# Reading a nanobody interface with a HAD family hydrolase

The target is a HAD family hydrolase from an unclassified Streptomyces, possibly one domain of a larger protein.

Target sequence: MSDTVAPITPITAKTRQVPRRAAFFDVGGTLVRRALWNEPGLAAYVRHAVAGDLMVLVSSSPLPVVAPLAARLGADEMLTCMRGRGKGYAARTLMREYGFDPADCSAYADEAADLALLTEVGNPVVVGDDPVLLRRARRSTWPVLGDD

The binder is a 125-residue nanobody, numbered sequentially rather than by an antibody scheme.

Starting binder: QVQLVESGGGSVQAGGSLRLSCAASGSSLSNYNIGWFRQAPGKEREGVAALLGSTGFIYYADSVKGRFTVSLDNAKNTVYLQMNSLKPEDTALYYCAAKPLSFTTDREKYGFPYWGQGTQVTVSA

The predicted pose of the binder on its target:
């Protein structure tokens, strides 16, 4: 077996990060609330970004609506025009495409309609105070982020 | 393409302070999300702080919150990491990295595509 010389780039040179898991963020109510940034959601977003996760926005809105927000956040992927069970299906399909283990992936959402998204990952997080999601979070020991 | 150069590392006793700089050229840092990362020998690289360029929001990891402060000097196109109350466990090679505030389908640009060379911080007991 020949000794393969590593690239001449030193350890201090640019090193591309390759994501090994995804973090899915529902947009409305999770990252943006009442036309303002939702700070607990943003804090979670940045935490996953610096952890090297694939940053995925999930929205019922069409691409032209979501794309400016994805640019502002530095997101990697968008799943647009998705509702309810469609969000879950889209997230599962993306995880398969990238070869990610759902147990390592995370999802953040704020409404009962997003339950399908939250149940697709090993690390679901409830945002806000939807009563159906809060009940499920207590039963399943899912973390809950605050409104403020 | 942005180019990043870290400086300000060195040796200090526990309880001391250091200020790291991340000077950028080729593009304005206001067009990027900027992260500060560190890697200790034998450990995985971890993010310790970040500035979300579009919102001005600043994130700190729990391990450094209250001790580290990020700031941006637009005139010098430089991001700073002020590190106070340093502990031996803060010893690491510190990097800054940048993610453009733009959307692309280029999978090679996922995460933070632009990194500096790193600057060593050593905190003795």
């Amino acid at each position: 077996m020949s000794d393969t010389v590593a690239p001449i780039t030193p350890i201090t040179a640019k090193t591309r990060q390759v994501p090994r898991r995804a973090a899915f963020f529902d947009v409305g109510g999770t990252l943006v609330r009442r036309a303002l940034w939702n700070e607990p959601g943003l804090a979670a977003y940045v935490r996953h970004a610096v952890a090297g996760d694939l940053m995925v926005l999930v929205s019922s809105s069409p691409l032209p609506v979501v794309a400016p927000l994805a640019a502002r956040l530095g997101a990697d992927e968008m799943l647009t025009c998705m509702r309810g069970r469609g969000k879950g299906y889209a997230a599962r399909t993306l995880m398969r495409e990238y070869g990610f283990d759902p147990a390592d992936c995370s999802a953040y959402a704020d409404e009962a309609a997003d339950l399908a998204l939250l149940t697709e990952v090993g690390n679901p997080v409830v945002v806000g105070d939807d009563p159906v999601l809060l009940r499920r979070a207590r039963r399943s020991t899912w973390p809950v982020l605050g409104d403020d | 393409q942005v180019q990043l150069v870290e400086s300000g590392g060195g040796s200090v006793q526990a309880g001391g302070s250091l200020r790291l700089s991340c000077a950028a050229s080729g593009s304005s840092l206001s067009n990027y999300n900027i992260g500060w990362f560190r890697q200790a020998p034998g450990k995985e690289r971890e993010g310790v702080a970040a500035l979300l360029g579009s919102t001005g929001f600043i994130y700190y990891a729990d391990s450094v919150k209250g001790r580290f402060t990020v700031s941006l000097d637009n005139a010098k196109n430089t991001v700073y990491l002020q590190m106070n109350s340093l502990k031996p466990e803060d010893t690491a090679l510190y990097y800054c990295a940048a993610k453009p505030l733009s959307f692309t389908t280029d999978r090679e640009k996922y995460g933070f595509p632009y990194w500096g060379q790193g600057t060593q911080v050593t905190v003795s007991a």

The site includes a target helix bearing Leu42, Val46 and Val50, a stretch from Arg72 to Met78, and an N-terminal loop around Arg16. Nothing here is measured in a laboratory: structures and outcomes alike are computed. Each mutant is built on and compared with the best design so far, called the incumbent. Replacements are always in the binder.

## Y59W and Y110H

Q: Tyr59 in CDR2 rests on target Val46, Arg47 and Val50. Tyr110 in CDR3 contacts target Pro19, Leu54 and Asp76 and hydrogen-bonds to Glu77 and Tyr98. Is the double mutant predicted to bind more tightly?

A: Yes, and it becomes the incumbent. Trp59 keeps the helix contacts and adds target Ala43. His110 gives up both hydrogen bonds but retains most of the packing, while the backbone of binder Phe112 bonds to target Gln17. Neither replacement can be credited alone.

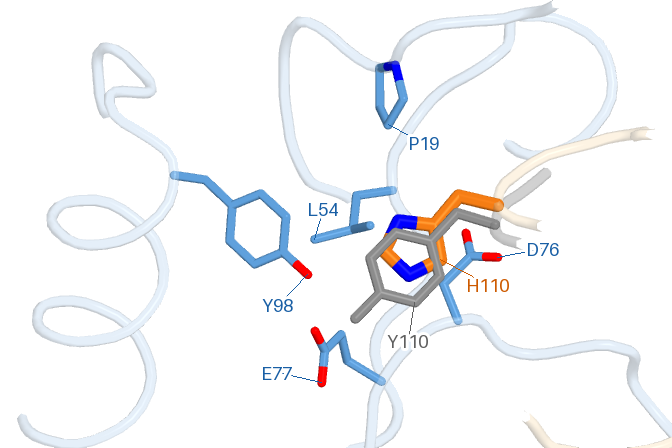
Y110H beside target Pro19, Leu54, Asp76, Glu77 and Tyr98, with the old side chain gray, the new one orange and target residues blue. Each close-up shows one of several predicted models, with close polar atoms joined by dashes; the discussion ignores those that don't recur across predictions.

## W59M

Q: Trp59 covers target Ala43, Val46, Arg47 and Val50. Does methionine improve or worsen predicted binding?

A: It worsens it. Met59 reaches only target Val46, and binder Phe112 loses its bond to target Gln17. A thin, flexible chain probably cannot cover the helix as a ring does.

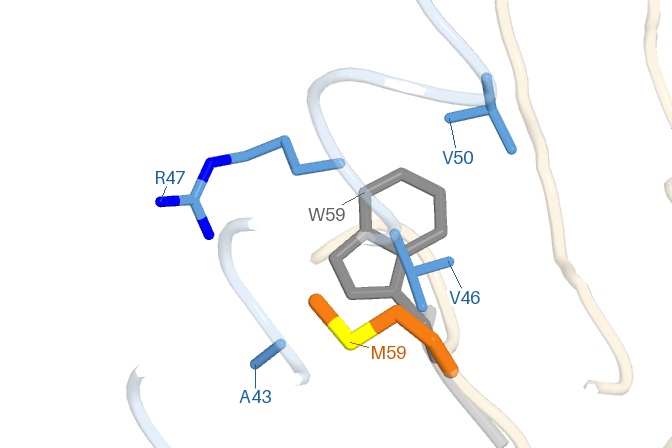
W59M with target Ala43, Val46, Arg47 and Val50.

## S54Y and F112Q

Q: Ser54 in CDR2 touches target Arg72 and hydrogen-bonds to its backbone. Phe112 in CDR3 lies against target Val50, its backbone bonded to Gln17. In the model, does this pair help, or is it a liability?

A: It is a serious liability. Tyr54 meets target Trp37 and Arg72 without the hydrogen bond, and Gln112 leaves Val50, only grazing Thr15 and Gln17. Losing the hydrophobic contact plausibly hurts, but either replacement could be responsible.

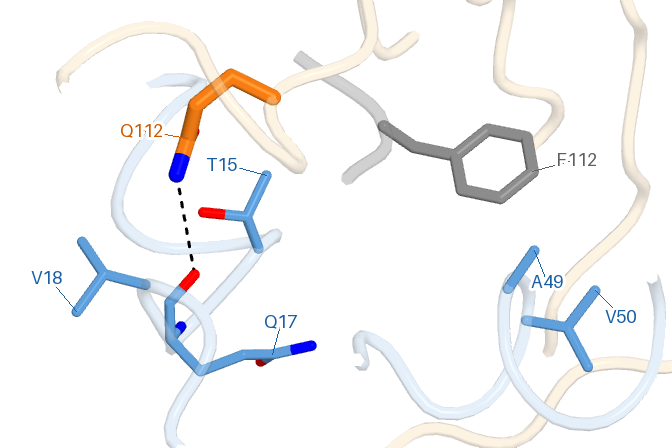
F112Q with target Thr15, Gln17 and Val50.

## F57V

Q: Phe57 in CDR2 spans target Glu39, Leu42, Ala43 and Val46. Is valine's expected effect on affinity positive, negative or null?

A: Negative. Val57 touches only target Leu42, and the bond from binder Phe112 to target Gln17 disappears. Valine is hydrophobic but seems too short for this patch.

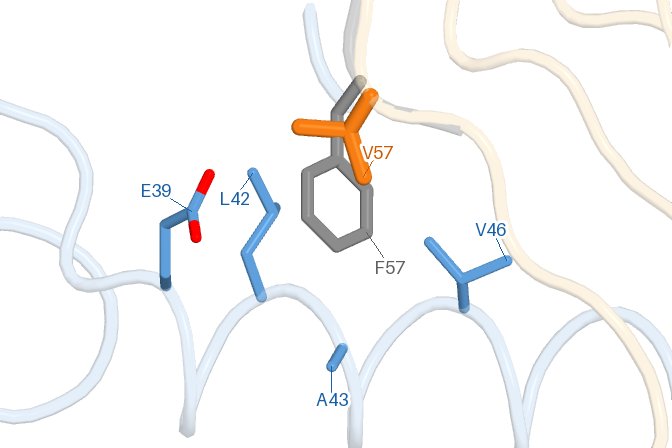
F57V with target Glu39, Leu42, Ala43 and Val46.

## F57N

Q: Phe57, on that same helical patch, now becomes asparagine. Is binding predicted to be tighter than the incumbent's?

A: No, it is predicted to be weaker. Asn57 hydrogen-bonds to target Glu39 and touches Leu42, but misses Ala43 and Val46. As with valine, lost coverage is the likely cost, and a polar bond does not repay it.

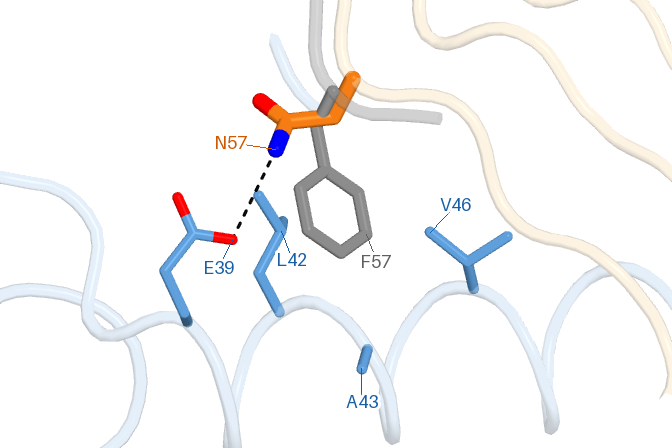
F57N with target Glu39, Leu42, Ala43 and Val46.

## L52E and P113G

Q: Leu52 in CDR2 sits against target Leu42 and Val46, while Pro113 in CDR3 makes no lasting contact. Do these replacements improve or worsen modelled binding?

A: They worsen it greatly. Glu52 keeps only target Val46, Gly113 brushes Arg16, and binder residues 111 and 112 lose their backbone hydrogen bonds. A charge against a hydrophobic surface and a looser loop are both plausible causes.

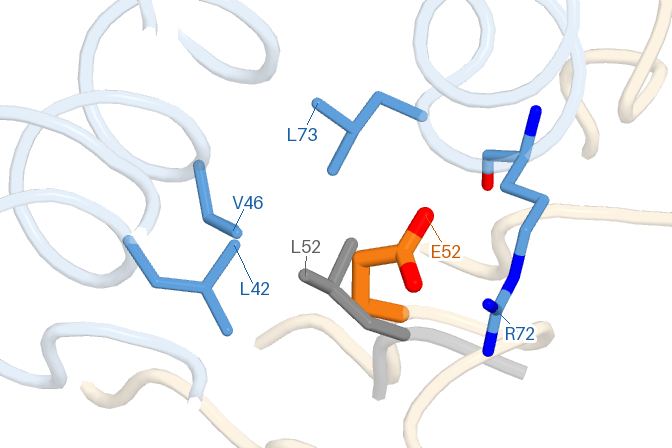
L52E with target Leu42, Val46, Arg72 and Leu73.

## L101F and P113Q

Q: Leu101 in CDR3 leans on target Arg72, and Pro113 has no stable partner. Is this pair a predicted improvement or a liability?

A: Neither; it looks neutral, so the incumbent stays. Phe101 still leans on target Arg72, and Gln113 finds no partner either. The larger ring apparently gains nothing useful.

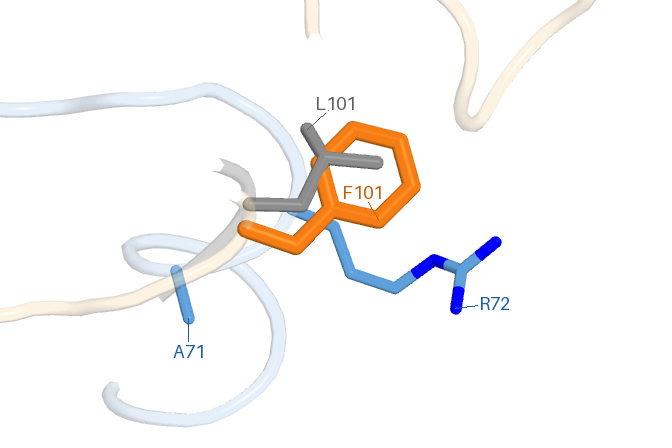
L101F with target Ala71 and Arg72.

## F112L

Q: Phe112 contacts target Val50 and bonds through its backbone to Gln17. Is leucine's computed effect on affinity positive, negative or null?

A: Negative. The binder shifts, and Leu112 settles against target Arg16 and Gln17, losing both original interactions. Hydrophobicity alone seems insufficient here; the ring's shape may help hold CDR3 in place.

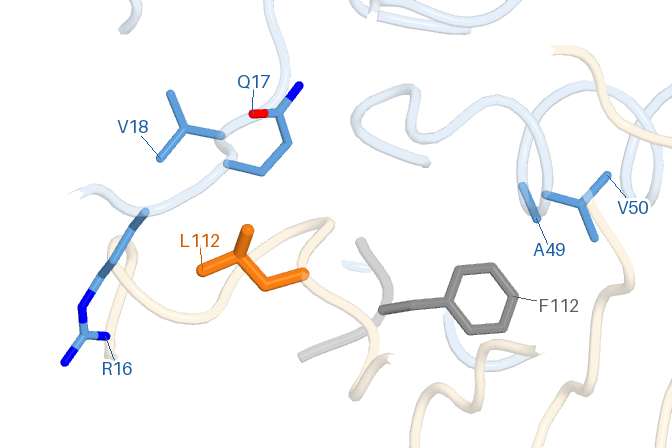
F112L with target Arg16, Gln17 and Val50.

## N33L

Q: Asn33 in CDR1 hydrogen-bonds to the backbone of target Leu73. Is the leucine mutant predicted to bind more tightly?

A: Yes, and it takes over as incumbent. Leu33 only skims target Val46 and Ala49, but the binder repositions, moving its Leu101 from target Arg72 to Leu73. Leucine may suit these nonpolar surroundings, though its faint contacts hardly explain the gain.

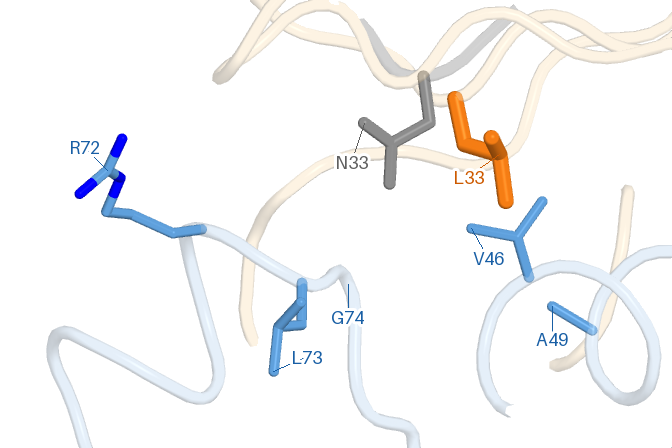
N33L with target Val46, Ala49 and Leu73.

## L33D

Q: Leu33 lies at the edge of target Val46 and Ala49. Does aspartate improve or worsen predicted binding?

A: It worsens it. Asp33 scarcely reaches target Leu73, and the pose changes. Binder Lys99 loses its salt bridge to target Asp76, and binder Leu101 leaves target Leu73. A charge is probably unwelcome among these nonpolar residues.

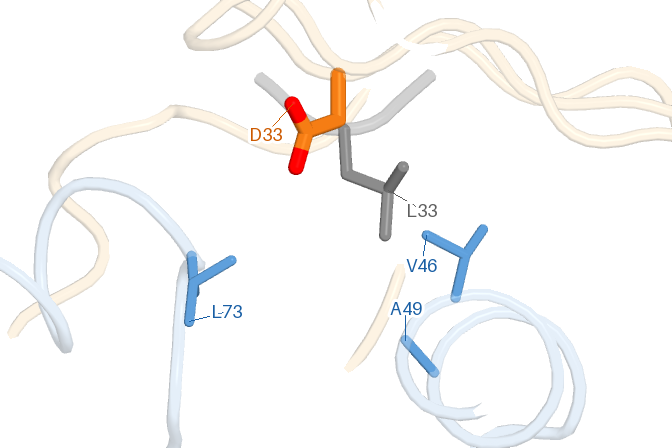
L33D with target Val46, Ala49 and Leu73.

## W59Y

Q: Trp59 now rests on target Val46, Arg47 and Val50. Is restoring tyrosine expected to help or to hurt?

A: Neither; predicted binding is about the same, and tryptophan stays. Tyr59 covers the same target residues. Together with the methionine result, this suggests that either aromatic ring serves. His110 may therefore have mattered in the first mutant, but it is never tested alone.

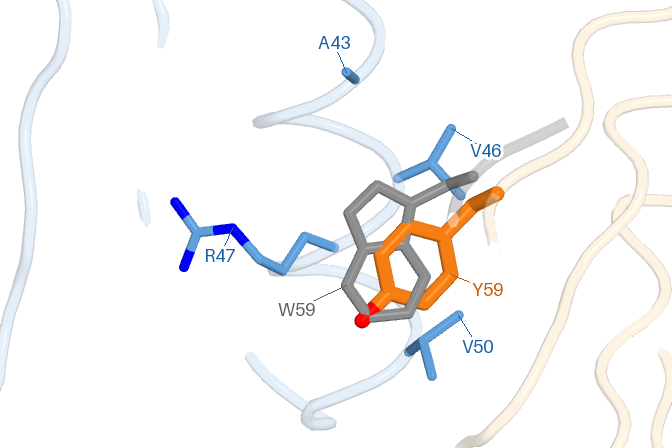
W59Y with target Val46, Arg47 and Val50.

## L33V

Q: Leu33, lightly touching target Val46 and Ala49, becomes valine. Is the predicted effect on affinity positive, negative or null?

A: Negative. Val33 loses both light contacts and just brushes target Leu73. Since asparagine, aspartate and valine all trail leucine, this position seems to need reach as well as nonpolar character.

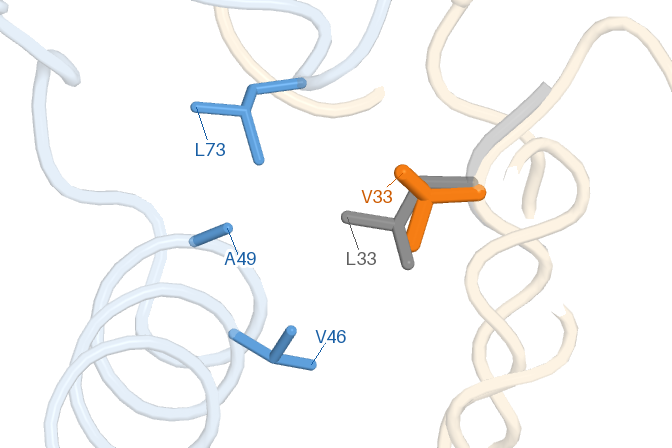
L33V with target Val46, Ala49 and Leu73.

## S54G and G111D

Q: Ser54 hydrogen-bonds to the backbone of target Arg72, and Gly111 in CDR3 grazes target Pro19 and Asp76. Is this mutant predicted to bind more tightly?

A: No, more weakly. Gly54 loses the bond, Asp111 meets target Gln17 and Gly52, and the binder shifts, separating its His110 from target Asp76. The missing hydroxyl or the added charge could be at fault.

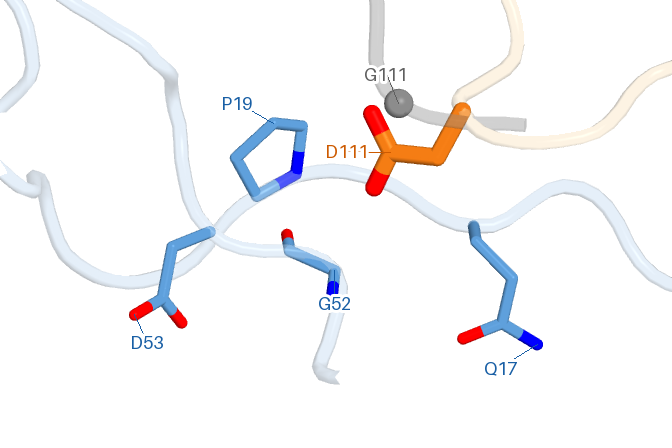
G111D with target Gln17, Pro19, Gly52 and Asp53.

## T55D

Q: Thr55 in CDR2 touches target Trp37. Does aspartate improve or worsen computed binding?

A: Neither, and the incumbent stands. Asp55 keeps target Trp37 and forms a salt bridge with Arg72, but binder Ser54 loses its hold on that arginine. One polar interaction appears to be traded for another.

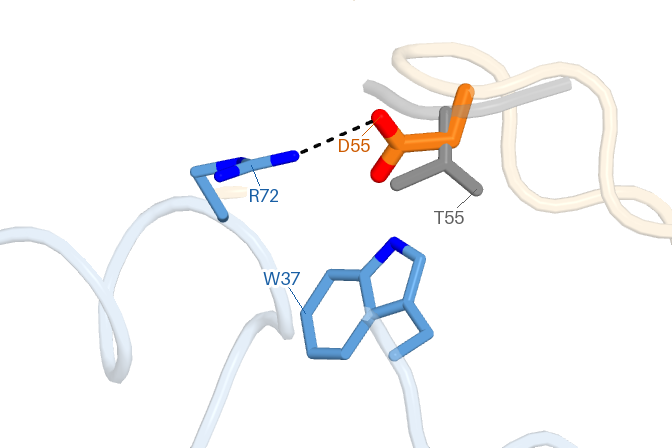
T55D with target Trp37 and Arg72.

## G111P

Q: Gly111 has only glancing contact with target Pro19 and Asp76. In the model, is proline an improvement or a liability?

A: An improvement, giving a new incumbent. Pro111 nestles against target Val18, Pro19 and Gly52. As the pose shifts, binder Lys109 takes over target Leu54 and Asp76 from binder His110. Proline probably adds nonpolar surface while stiffening the loop.

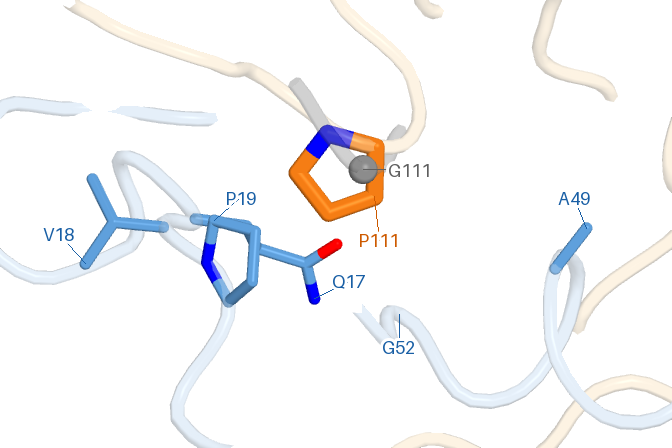
G111P with target Val18, Pro19 and Gly52.

## F112Y

Q: Phe112 rests on target Val50. Is tyrosine's predicted effect on affinity positive, negative or null?

A: Negative. Tyr112 still rests on target Val50, and binder Arg45 gains a hydrogen bond to target Gln17, so the contacts do not explain the decline. The hydroxyl may be costly to bury.

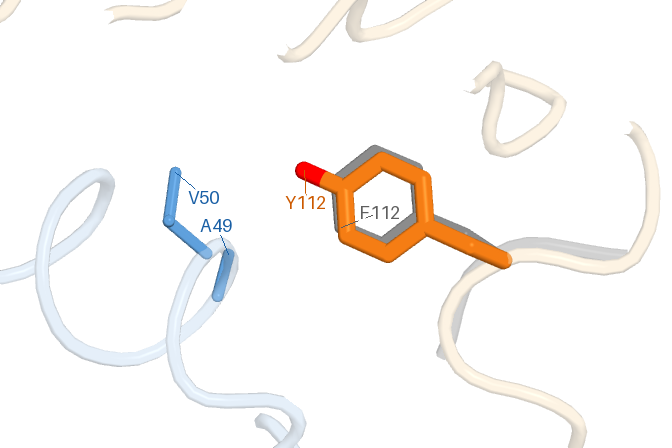
F112Y with target Ala49 and Val50.

## What this target wants

The best design overall carries N33L, Y59W, Y110H and G111P. It is predicted to bind far better than the start, with a confidently modelled interface.

Final binder: QVQLVESGGGSVQAGGSLRLSCAASGSSLSNYLIGWFRQAPGKEREGVAALLGSTGFIWYADSVKGRFTVSLDNAKNTVYLQMNSLKPEDTALYYCAAKPLSFTTDREKHPFPYWGQGTQVTVSA

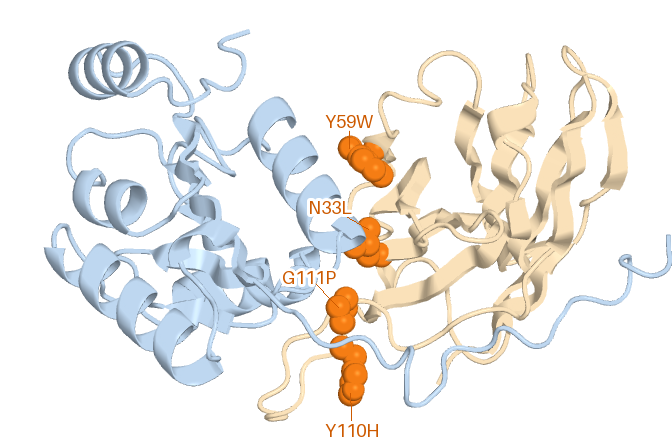
The final complex, with the target pale blue, the binder pale orange and side chains that differ from the start as orange spheres.

The predictions favor aromatic coverage of the target helix from Leu42 to Val50: phenylalanine at binder position 57, tryptophan or tyrosine at 59, and specifically phenylalanine at 112. They also favor leucine at 33 and proline at 111, the latter against target Val18 and Pro19.

Around this core, binder Ser54 bonds to target Arg72, while binder Lys99 and Glu108 form salt bridges with target Asp76 and Arg16, respectively. None of these binder residues is tested singly. Binder position 55 tolerates aspartate, and 101 and 113 tolerate the one pair tried together.

The predictions argue against smaller, nonaromatic side chains at 57, 59 and 112, a hydroxyl at 112, and a short or charged residue at 33. Acidic residues at 52 and 111 are suspect, though each appears only in a double mutant.